The target was an acyl carrier protein from an unclassified Nonomuraea.

Target sequence: MTDDQITDVLRGHCARVLGVSPAQIGPHTDLREELDADSLDFAELHAVVEDEWGTFADDRLQRVRTVADMAAVIRRHLTAVGG

Starting antibody Fv, numbered sequentially along each chain: VH: EVQLVQSGAEVKKPGSSVKVSCKASGGSFRYRSINWVRQAPGQGLEWMGGILVAIGLTNYAQKFQGRVTITADESTSTAYMELSSLRSEDTAVYFCARASRETGRGLAIWGQGTMVTVSS VL: QSVLTQPPSASGTPGLRVTISCSGSSSITDRSRVNWYQHLPGTAPKLLIHSNNNRPSGVPDRFSGSKSGTSASLAISGLQSEDEADYYCAAEQYGPLITVFGGGTKLTVL

Co-folded model of the target and the binder:
């Protein structure tokens, strides 16, 4: 997948989990501070990410709060798995 | 896809404990809560508790507080529910359940159920 | 502890519409997510509606959900004999990992 494709899919998931329009989510939107995501929302989002791109070997996904940072973690994961 | 497979039926005596397992295959284990729901004969669905490994959170329904313990083992993707000091009214089918990718926190994926019979 | 109130029974006529209510002034708030389950004895429950009004894939569009204030409703249009089942609402309490089930409604199709 291209970087733009990863970002678009991820924004869609974030919007769906948080119940907001994709237009409310930029690459650097802090999902906790700006959209009131809580720990349960992040767990749900991370589960959706792993369903999409496979289980991650480390916990970096747990520590990021923006689409851009999540996409970076996903790109690193896909490179390590075989690409 | 994601499946939840539970341990088999059990017959227990009053005063003993039962530990039911729920093995997840497919999908995320760490980031999805596993919920335990039971139904006694002639009764409704009753949430007992749940565990979310990613944030170290375990909660129980007040009715079961002090008798139920829910744990998880990430290395085997298995959750456990242990109910102690069993009584005849604990005779029930015990389910584990979790959400799917498309269902928010709605419990779309259910184990097959574990019949626990408490009799003397 | 919070309580969700459902009528213990309901009945409907094939082809018509039936609604099942779920109320809980302390359990259902503006931020609550209400889910609905169909349950046939001897089987696992089936998720019909999640997040107040969304249908999972595979659930017929004659099932719909709504939420207003402290109450929620499941509607079944075009009622069929196989819809005879127990129906449960469940609410996610805002905050920690806690779910409350309603007492259930036994639907009879006449």
């Amino acid at each position: 997948m291209t970087d733009d494709q990863i970002t678009d899919v991820l924004r869609g998931h974030c919007a769906r989990v948080l119940g907001v329009s994709p237009a409310q989510i930029g690459p650097h939107t802090d999902l906790r501070e700006e959209l009131d995501a809580d720990s349960l929302d992040f767990a749900e989002l991370h589960a959706v990410v792993e369903d999409e791109w496979g289980t991650f070997a480390d916990d970096r996904l747990q520590r990021v709060r923006t689409v851009a940072d999540m996409a970076a973690v996903i790109r690193r994961h896909l490179t390590a798995v075989g690409g | 896809e994601v499946q939840l497979v539970q341990s088999g039926a059990e017959v227990k005596k009053p005063g003993s404990s039962v530990k039911v397992s729920c093995k997840a295959s497919g999908g995320s284990f760490r980031y999805r809560s596993i919920n335990w729901v039971r139904q006694a004969p002639g009764q409704g669905l009753e949430w007992m508790g749940g565990i979310l490994v990613a944030i170290g959170l375990t909660n129980y329904a007040q009715k079961f507080q002090g008798r139920v313990t829910i744990t998880a083992d990430e290395s085997t993707s298995t959750a456990y529910m242990e109910l102690s000091s069993l009584r005849s009214e604990d005779t029930a089918v015990y389910f584990c359940a979790r959400a799917s990718r498309e269902t928010g926190r709605g419990l779309a994926i259910w184990g097959q159920g574990t019949m626990v019979t408490v009799s003397s | 502890q919070s309580v969700l109130t459902q009528p213990p029974s309901a009945s409907g006529t094939p082809g018509l519409r039936v609604t099942i209510s779920c109320s809980g002034s302390s359990s259902i708030t503006d931020r609550s997510r209400v889910n609905w389950y169909q349950h046939l004895p001897g089987t696992a429950p089936k998720l019909l509606i999640h997040s107040n009004n969304n249908r999972p894939s595979g659930v017929p569009d004659r099932f719909s959900g709504s939420k207003s204030g402290t109450s929620a409703s499941l509607a079944i249009s075009g009622l069929q004999s196989e819809d005879e089942a127990d129906y449960y609402c469940a609410a996610e309490q805002y905050g920690p990992l806690i779910t409350v089930f309603g007492g259930g409604t036994k639907l009879t199709v006449l």

All structures and binding outcomes described here were computed, not measured.

The first variant made the change VL Y94R, in CDR-L3. The starting design had no reliable pose, so the tyrosine's contacts were unknown. The change was predicted to stabilize the complex greatly, and this variant became the parent sequence. The arginine formed a salt bridge with target D41, probably anchoring the loop on an acidic surface.

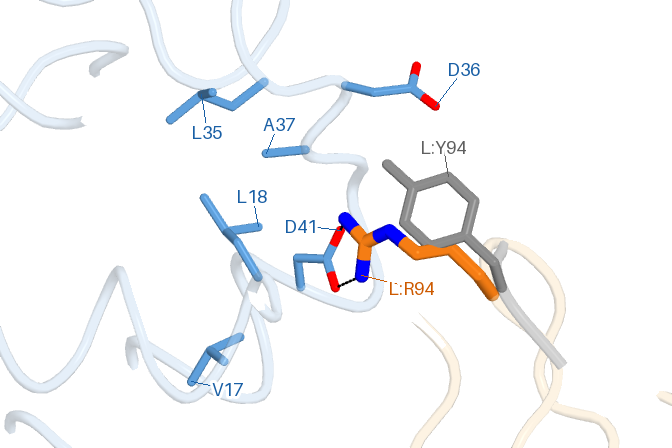
VL Y94R near target L18, D36 and D41, with the old binder overlaid on the new pose, the old side chain gray, the new one orange and target residues blue. The close-ups each come from a single predicted structure, whose polar contacts are dashed; only those that persist from model to model count as bonds in the text.

VH R32L and VH I55Q were combined with VL R94Y. VH R32 had lain against target A47 and paired with target D51, VH I55 had touched target S39, and VL R94 had bridged to target D41. The variant was far inferior by the score. It could not be placed reliably, as might follow from removing arginines that faced carboxylates.

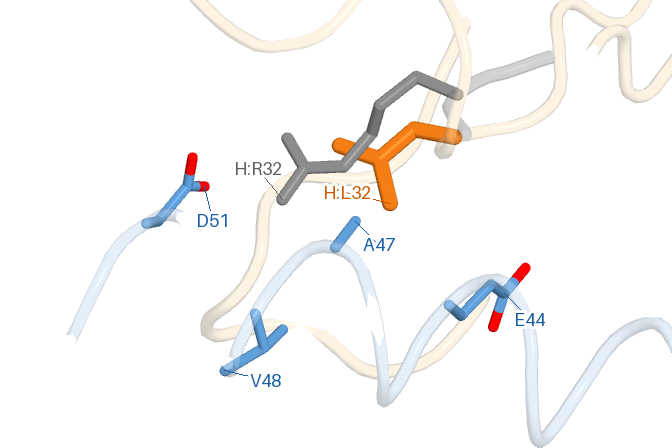
VH R32L beside target A47, V48 and D51.

VH S33P and VL D30E altered residues in CDR-H1 and CDR-L1 that had no consistent target contact. Together they were expected to help, and both entered the parent sequence. The proline made no steady contact either, and the glutamate only grazed target G19. Elsewhere, VH L52 gained packing against target L40, and VH E102 approached the like-charged target E52. An effect on loop shape was possible, but the contacts gave no clear explanation.

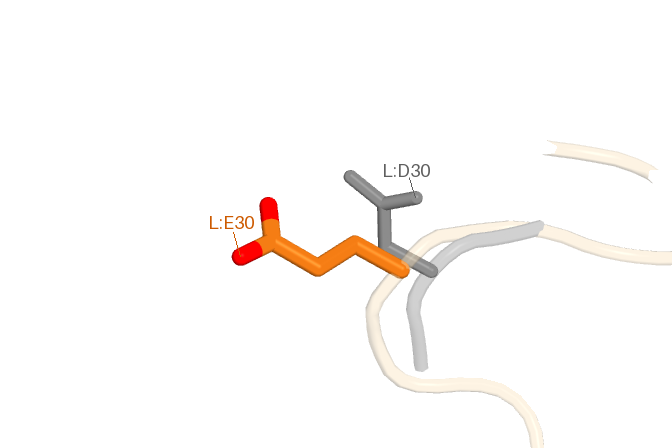
VL D30E, with no target residue near enough to be drawn.

VH R32F replaced the arginine at target A47 and D51, while VH R105I replaced a CDR-H3 arginine resting on target E44. The pair was predicted to destabilize the complex severely and was dropped. No dependable pose emerged, perhaps because hydrophobic side chains were poor partners for these acidic residues.

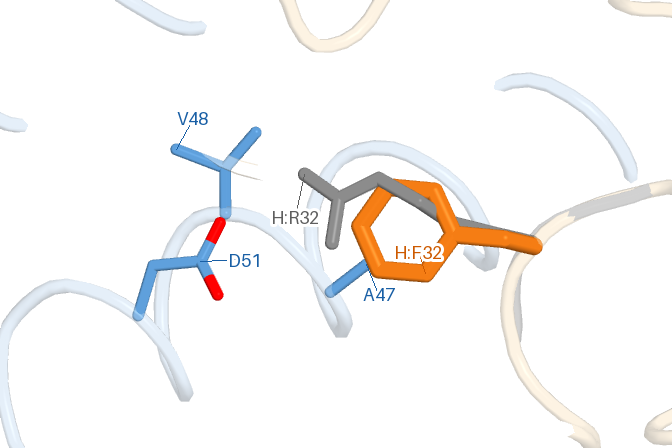
VH R32F near target A47, V48 and D51, with the variant overlaid on the parent's pose.

Another variant carried VH Y31R, VH R101L and VL L97F. VH Y31 had covered target A43, H46 and A47 and hydrogen-bonded to target D59. VH R101 had lain along target D51 and bonded to its backbone, and VL L97 had touched target L40. By the score, this combination was much inferior. Without a trustworthy pose, the loss could not be traced to any particular contact.

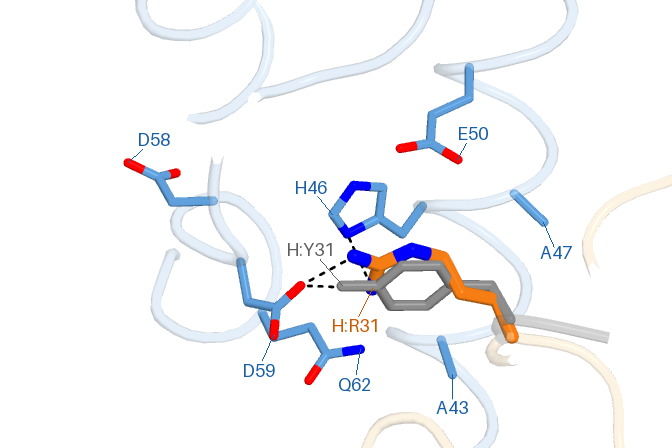
VH Y31R among target A43, H46, A47 and D59.

VH E102S removed a CDR-H3 carboxylate that sat close to target E52. The score was essentially unchanged, and the parent sequence kept its glutamate. The serine just brushed target D51. Any repulsion between the glutamates had apparently cost little.

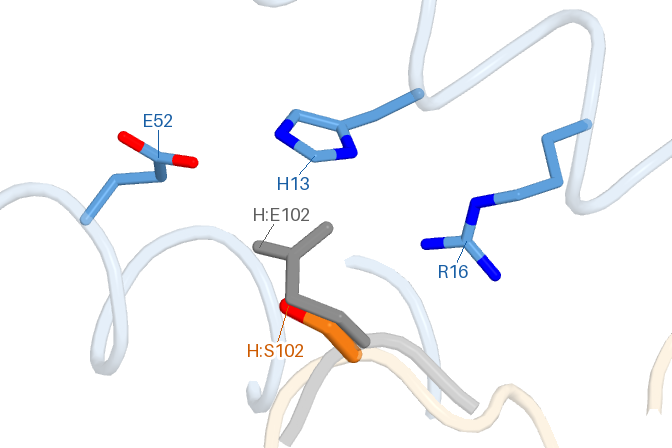
VH E102S with target H13, R16 and E52.

VH I55L, VL R94K and VL I98D came together. VH I55 had touched target S39, VL R94 had paired with target D41, and VL I98 had lacked a steady partner. The set was expected to hurt and was not kept. The leucine reached target S39 and L40, and the lysine bridged to target D38 and D41 and bonded to the target D36 backbone. The aspartate made no lasting contact. However, VH L52 lost target L40, and VL R31 lost target L18 and V20. Those losses, or added negative charge against an acidic target, may have outweighed the gains.

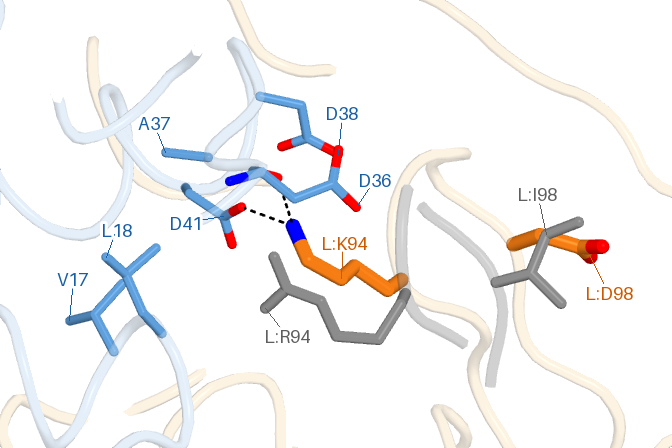
VL R94K and VL I98D with target D36, D38 and D41.

VH R32L, VH R105H and VL R31Y each replaced an arginine. VH R32 had met target A47 and D51, and VH R105 had met target E44. VL R31, in CDR-L1, had formed a salt bridge with target D36, bonded to the backbone of target L18 and L35, and rested on target G19 and V20. Strong destabilization of the complex was predicted. The model found no convincing pose, plausibly because so much complementary charge was gone.

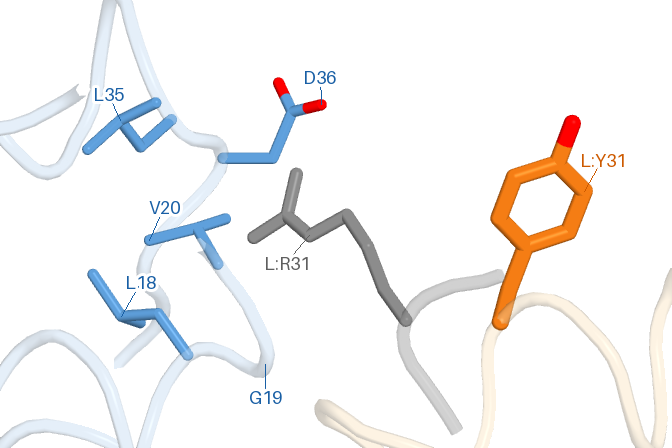
VL R31Y near target L18, L35 and D36, with the variant overlaid on the parent's pose.

VH Y31M and VH R101N replaced the ring at target A43, H46, A47 and D59 and the arginine at target D51. They were expected to hurt considerably. Methionine retained only target H46 and A47, and asparagine touched target D51 without the backbone hydrogen bond. VH L52 also came away from target L40 and A43. The smaller side chains seemed to cover this helix less fully.

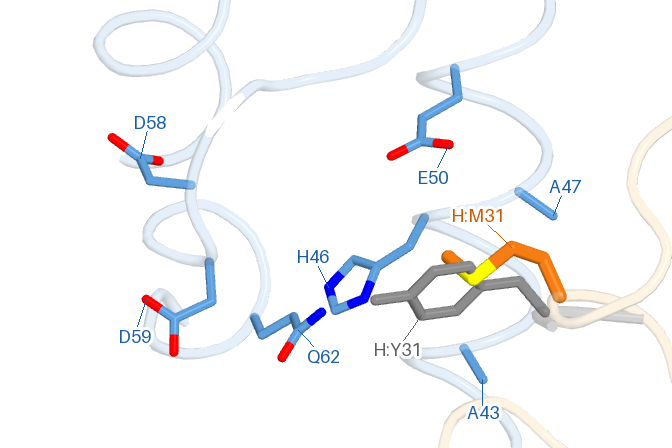
VH Y31M beside target A43, H46, A47 and D59.

VL R31I was paired with VL G95R. The old arginine had engaged target L18, G19, V20, L35 and D36, whereas the glycine had only skimmed target D38 and L40. The result was far inferior by the score. In a shifted pose, VL R95 bridged to target D38 and D41 and bonded to the target D36 backbone, but VL I31 held no steady contact. The new salt bridges apparently could not make up for what VL R31 had supplied.

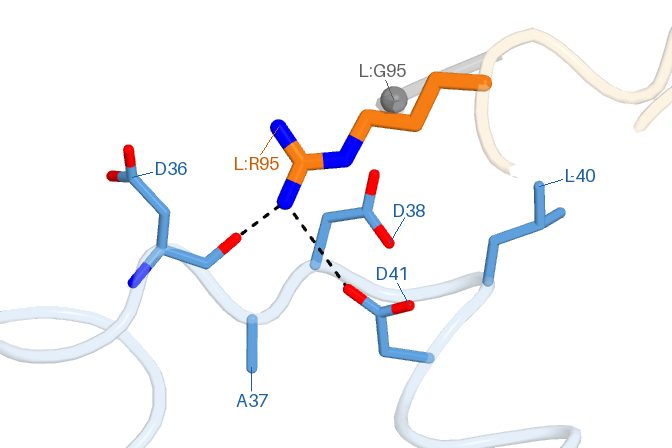
VL G95R near target D36, D38, L40 and D41.

VH R101L was tried alone, at the CDR-H3 position that lay along target D51 and bonded to its backbone. It was predicted to destabilize the complex, so the arginine stayed. Leucine preserved the packing, but its side chain could not donate a hydrogen bond, which probably contributed along with the lost charge. VL R31 also lost contact with target V20.

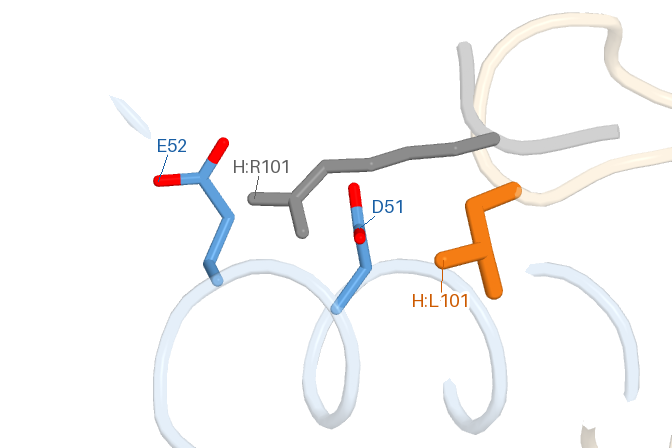
VH R101L next to target D51 and E52.

VL R31F, also a single change, replaced the arginine that paired with target D36 and bonded to the backbone of target L18 and L35. It was expected to hurt badly. Phenylalanine found no consistent partner, VL R33 lost its salt bridge to target E44, and VH R101 traded its target D51 backbone bond for a salt bridge with target E52. This suggested that the polar contacts of VL R31 helped seat both chains.

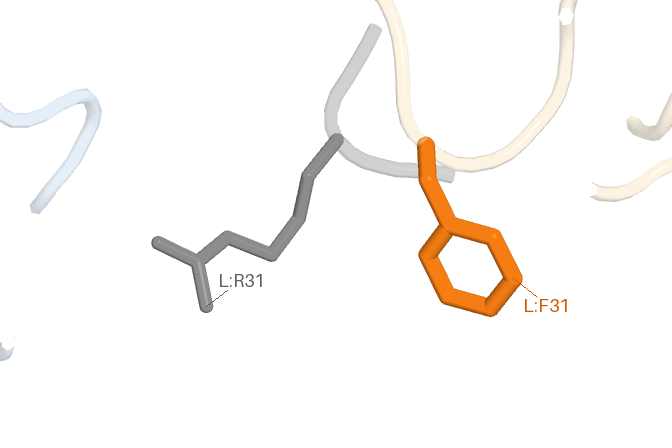
VL R31F, with the old binder overlaid on the new pose and no target residue near enough to be drawn.

VH Y31H, VH R32L and VH R101Y changed residues that together had lined the target helix at A43, H46, A47 and D51 and reached target D59. The score placed this variant as far inferior to the parent sequence. Its pose was uncertain, possibly because neither arginine remained to engage target D51.

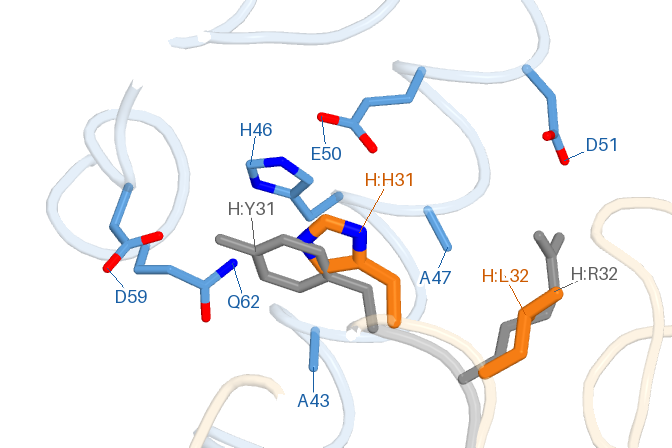
VH Y31H and VH R32L near target H46, A47 and D51, with the variant overlaid on the parent's pose.

VH Y31W, VH L52I and VL G95Q were made together. The tyrosine had contacted target A43, H46, A47 and D59, the CDR-H2 leucine had touched target L40 and A43, and the glycine had grazed target D38 and L40. The set was predicted to stabilize the complex, and all three changes joined the parent sequence. Tryptophan spread across target A43, H46, A47, D59 and Q62 and hydrogen-bonded to target H46, while isoleucine kept only target A43. Glutamine lay against target D38 and bonded to target D41 and the target D36 backbone. VL R94 gained backbone bonds to target L18 and L35, as VL R31 released target L18 and V20. The broader ring and the added amide were both plausible contributors, though neither was tested alone.

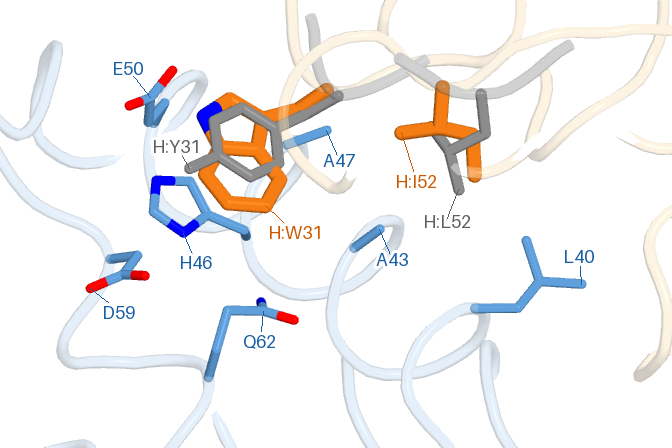
VH Y31W and VH L52I with target L40, A43, H46 and Q62.

VH S28K and VH G104N altered small residues in glancing contact with target E50 and E44, respectively. The pair was inferior by the score to the new parent sequence. Lysine bonded to the target E50 backbone, and asparagine brushed target R16 and E44. VL R31 regained backbone bonds but lost its salt bridge to target D36, and VL Q95 lost its bond to target D41. These distant losses may have outweighed the local gain.

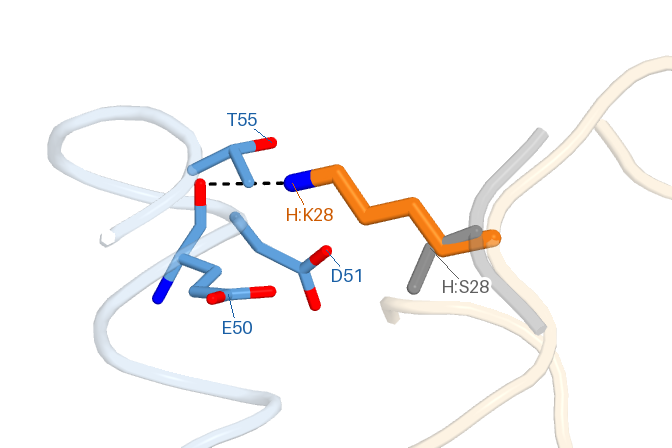
VH S28K near target E50, D51 and T55.

VH W31Y, VH R101L and VL P96S replaced the ring spanning target A43, H46, A47, D59 and Q62, the arginine at target D51, and a proline grazing target L40. The changes were expected to hurt and were discarded. Tyrosine lacked the target D59 contact and H46 hydrogen bond, leucine touched target D51 and E52 without bonding, and serine still grazed target L40. VH S28 gained a bond to target E50, and VH I52 and I55 reached target L40, apparently without compensating. The outcome was consistent with that of VH R101L alone.

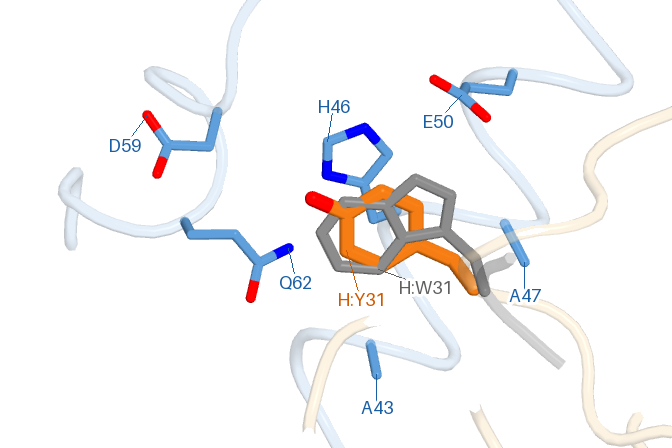
VH W31Y among target A43, H46, A47 and Q62.

VH R32I, VH R101H and VL R31H replaced arginines that had supplied, respectively, a salt bridge to target D51, a bond to its backbone and a salt bridge to target D36. The complex was predicted to be greatly destabilized. Isoleucine still touched target A47 and VH H101 touched target D51, but VL H31 had no steady partner, and VH R105 lost its packing against target E44. Packing alone seemed a poor substitute for charged contacts.

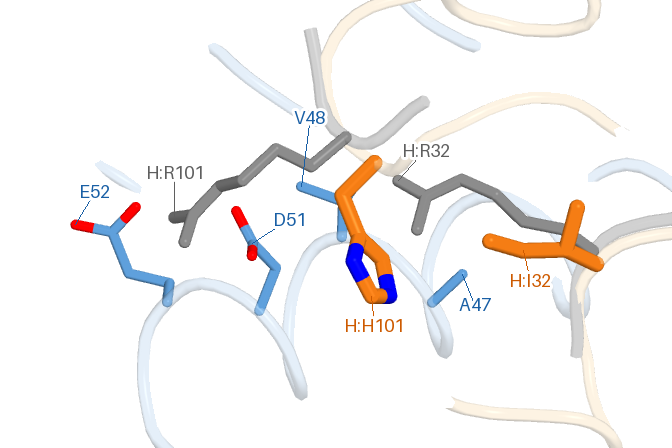
VH R101H and VH R32I beside target A47, D51 and E52.

VH I55S shortened the CDR-H2 side chain that rested on target S39. The variant was inferior by the score, and isoleucine was retained. Serine made no consistent contact, although VL L97 gained packing against target L40. The position probably needed enough bulk to reach the helix.

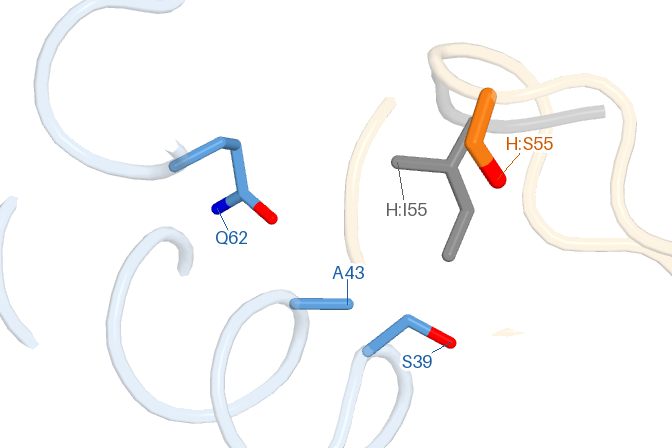
VH I55S with target S39, A43 and Q62.

The best design carried VH Y31W, S33P and L52I with VL D30E, Y94R and G95Q. It was far superior to the start by the score, and its interface was modelled with confidence.

Final sequence: VH: EVQLVQSGAEVKKPGSSVKVSCKASGGSFRWRPINWVRQAPGQGLEWMGGIIVAIGLTNYAQKFQGRVTITADESTSTAYMELSSLRSEDTAVYFCARASRETGRGLAIWGQGTMVTVSS VL: QSVLTQPPSASGTPGLRVTISCSGSSSITERSRVNWYQHLPGTAPKLLIHSNNNRPSGVPDRFSGSKSGTSASLAISGLQSEDEADYYCAAEQRQPLITVFGGGTKLTVL

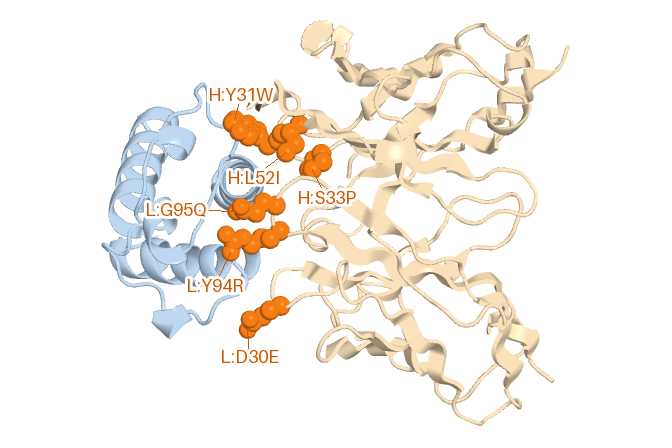
The whole final complex, with the target pale blue, the binder pale orange and side chains that differ from the start as orange spheres.

Overall, the predictions favored arginines placed against the target's acidic residues: VL R94 at target D41, VL R31 at target D36, VH R32 and R101 at target D51, and VL R33 and VH R105 at target E44. Single changes supported VL R94 and VL R31 most strongly, followed by VH R101. VH R32 and R105 were changed only in combinations, and VL R33 was never varied. The predictions also favored a bulky nonpolar residue at VH 55 against target S39 and, as part of a set, tryptophan at VH 31 over target H46 and glutamine at VL 95 near target D41. They argued against replacing the interface arginines with hydrophobic or other neutral side chains, shrinking VH 55, or counting on a new salt bridge to repay the loss of an established contact.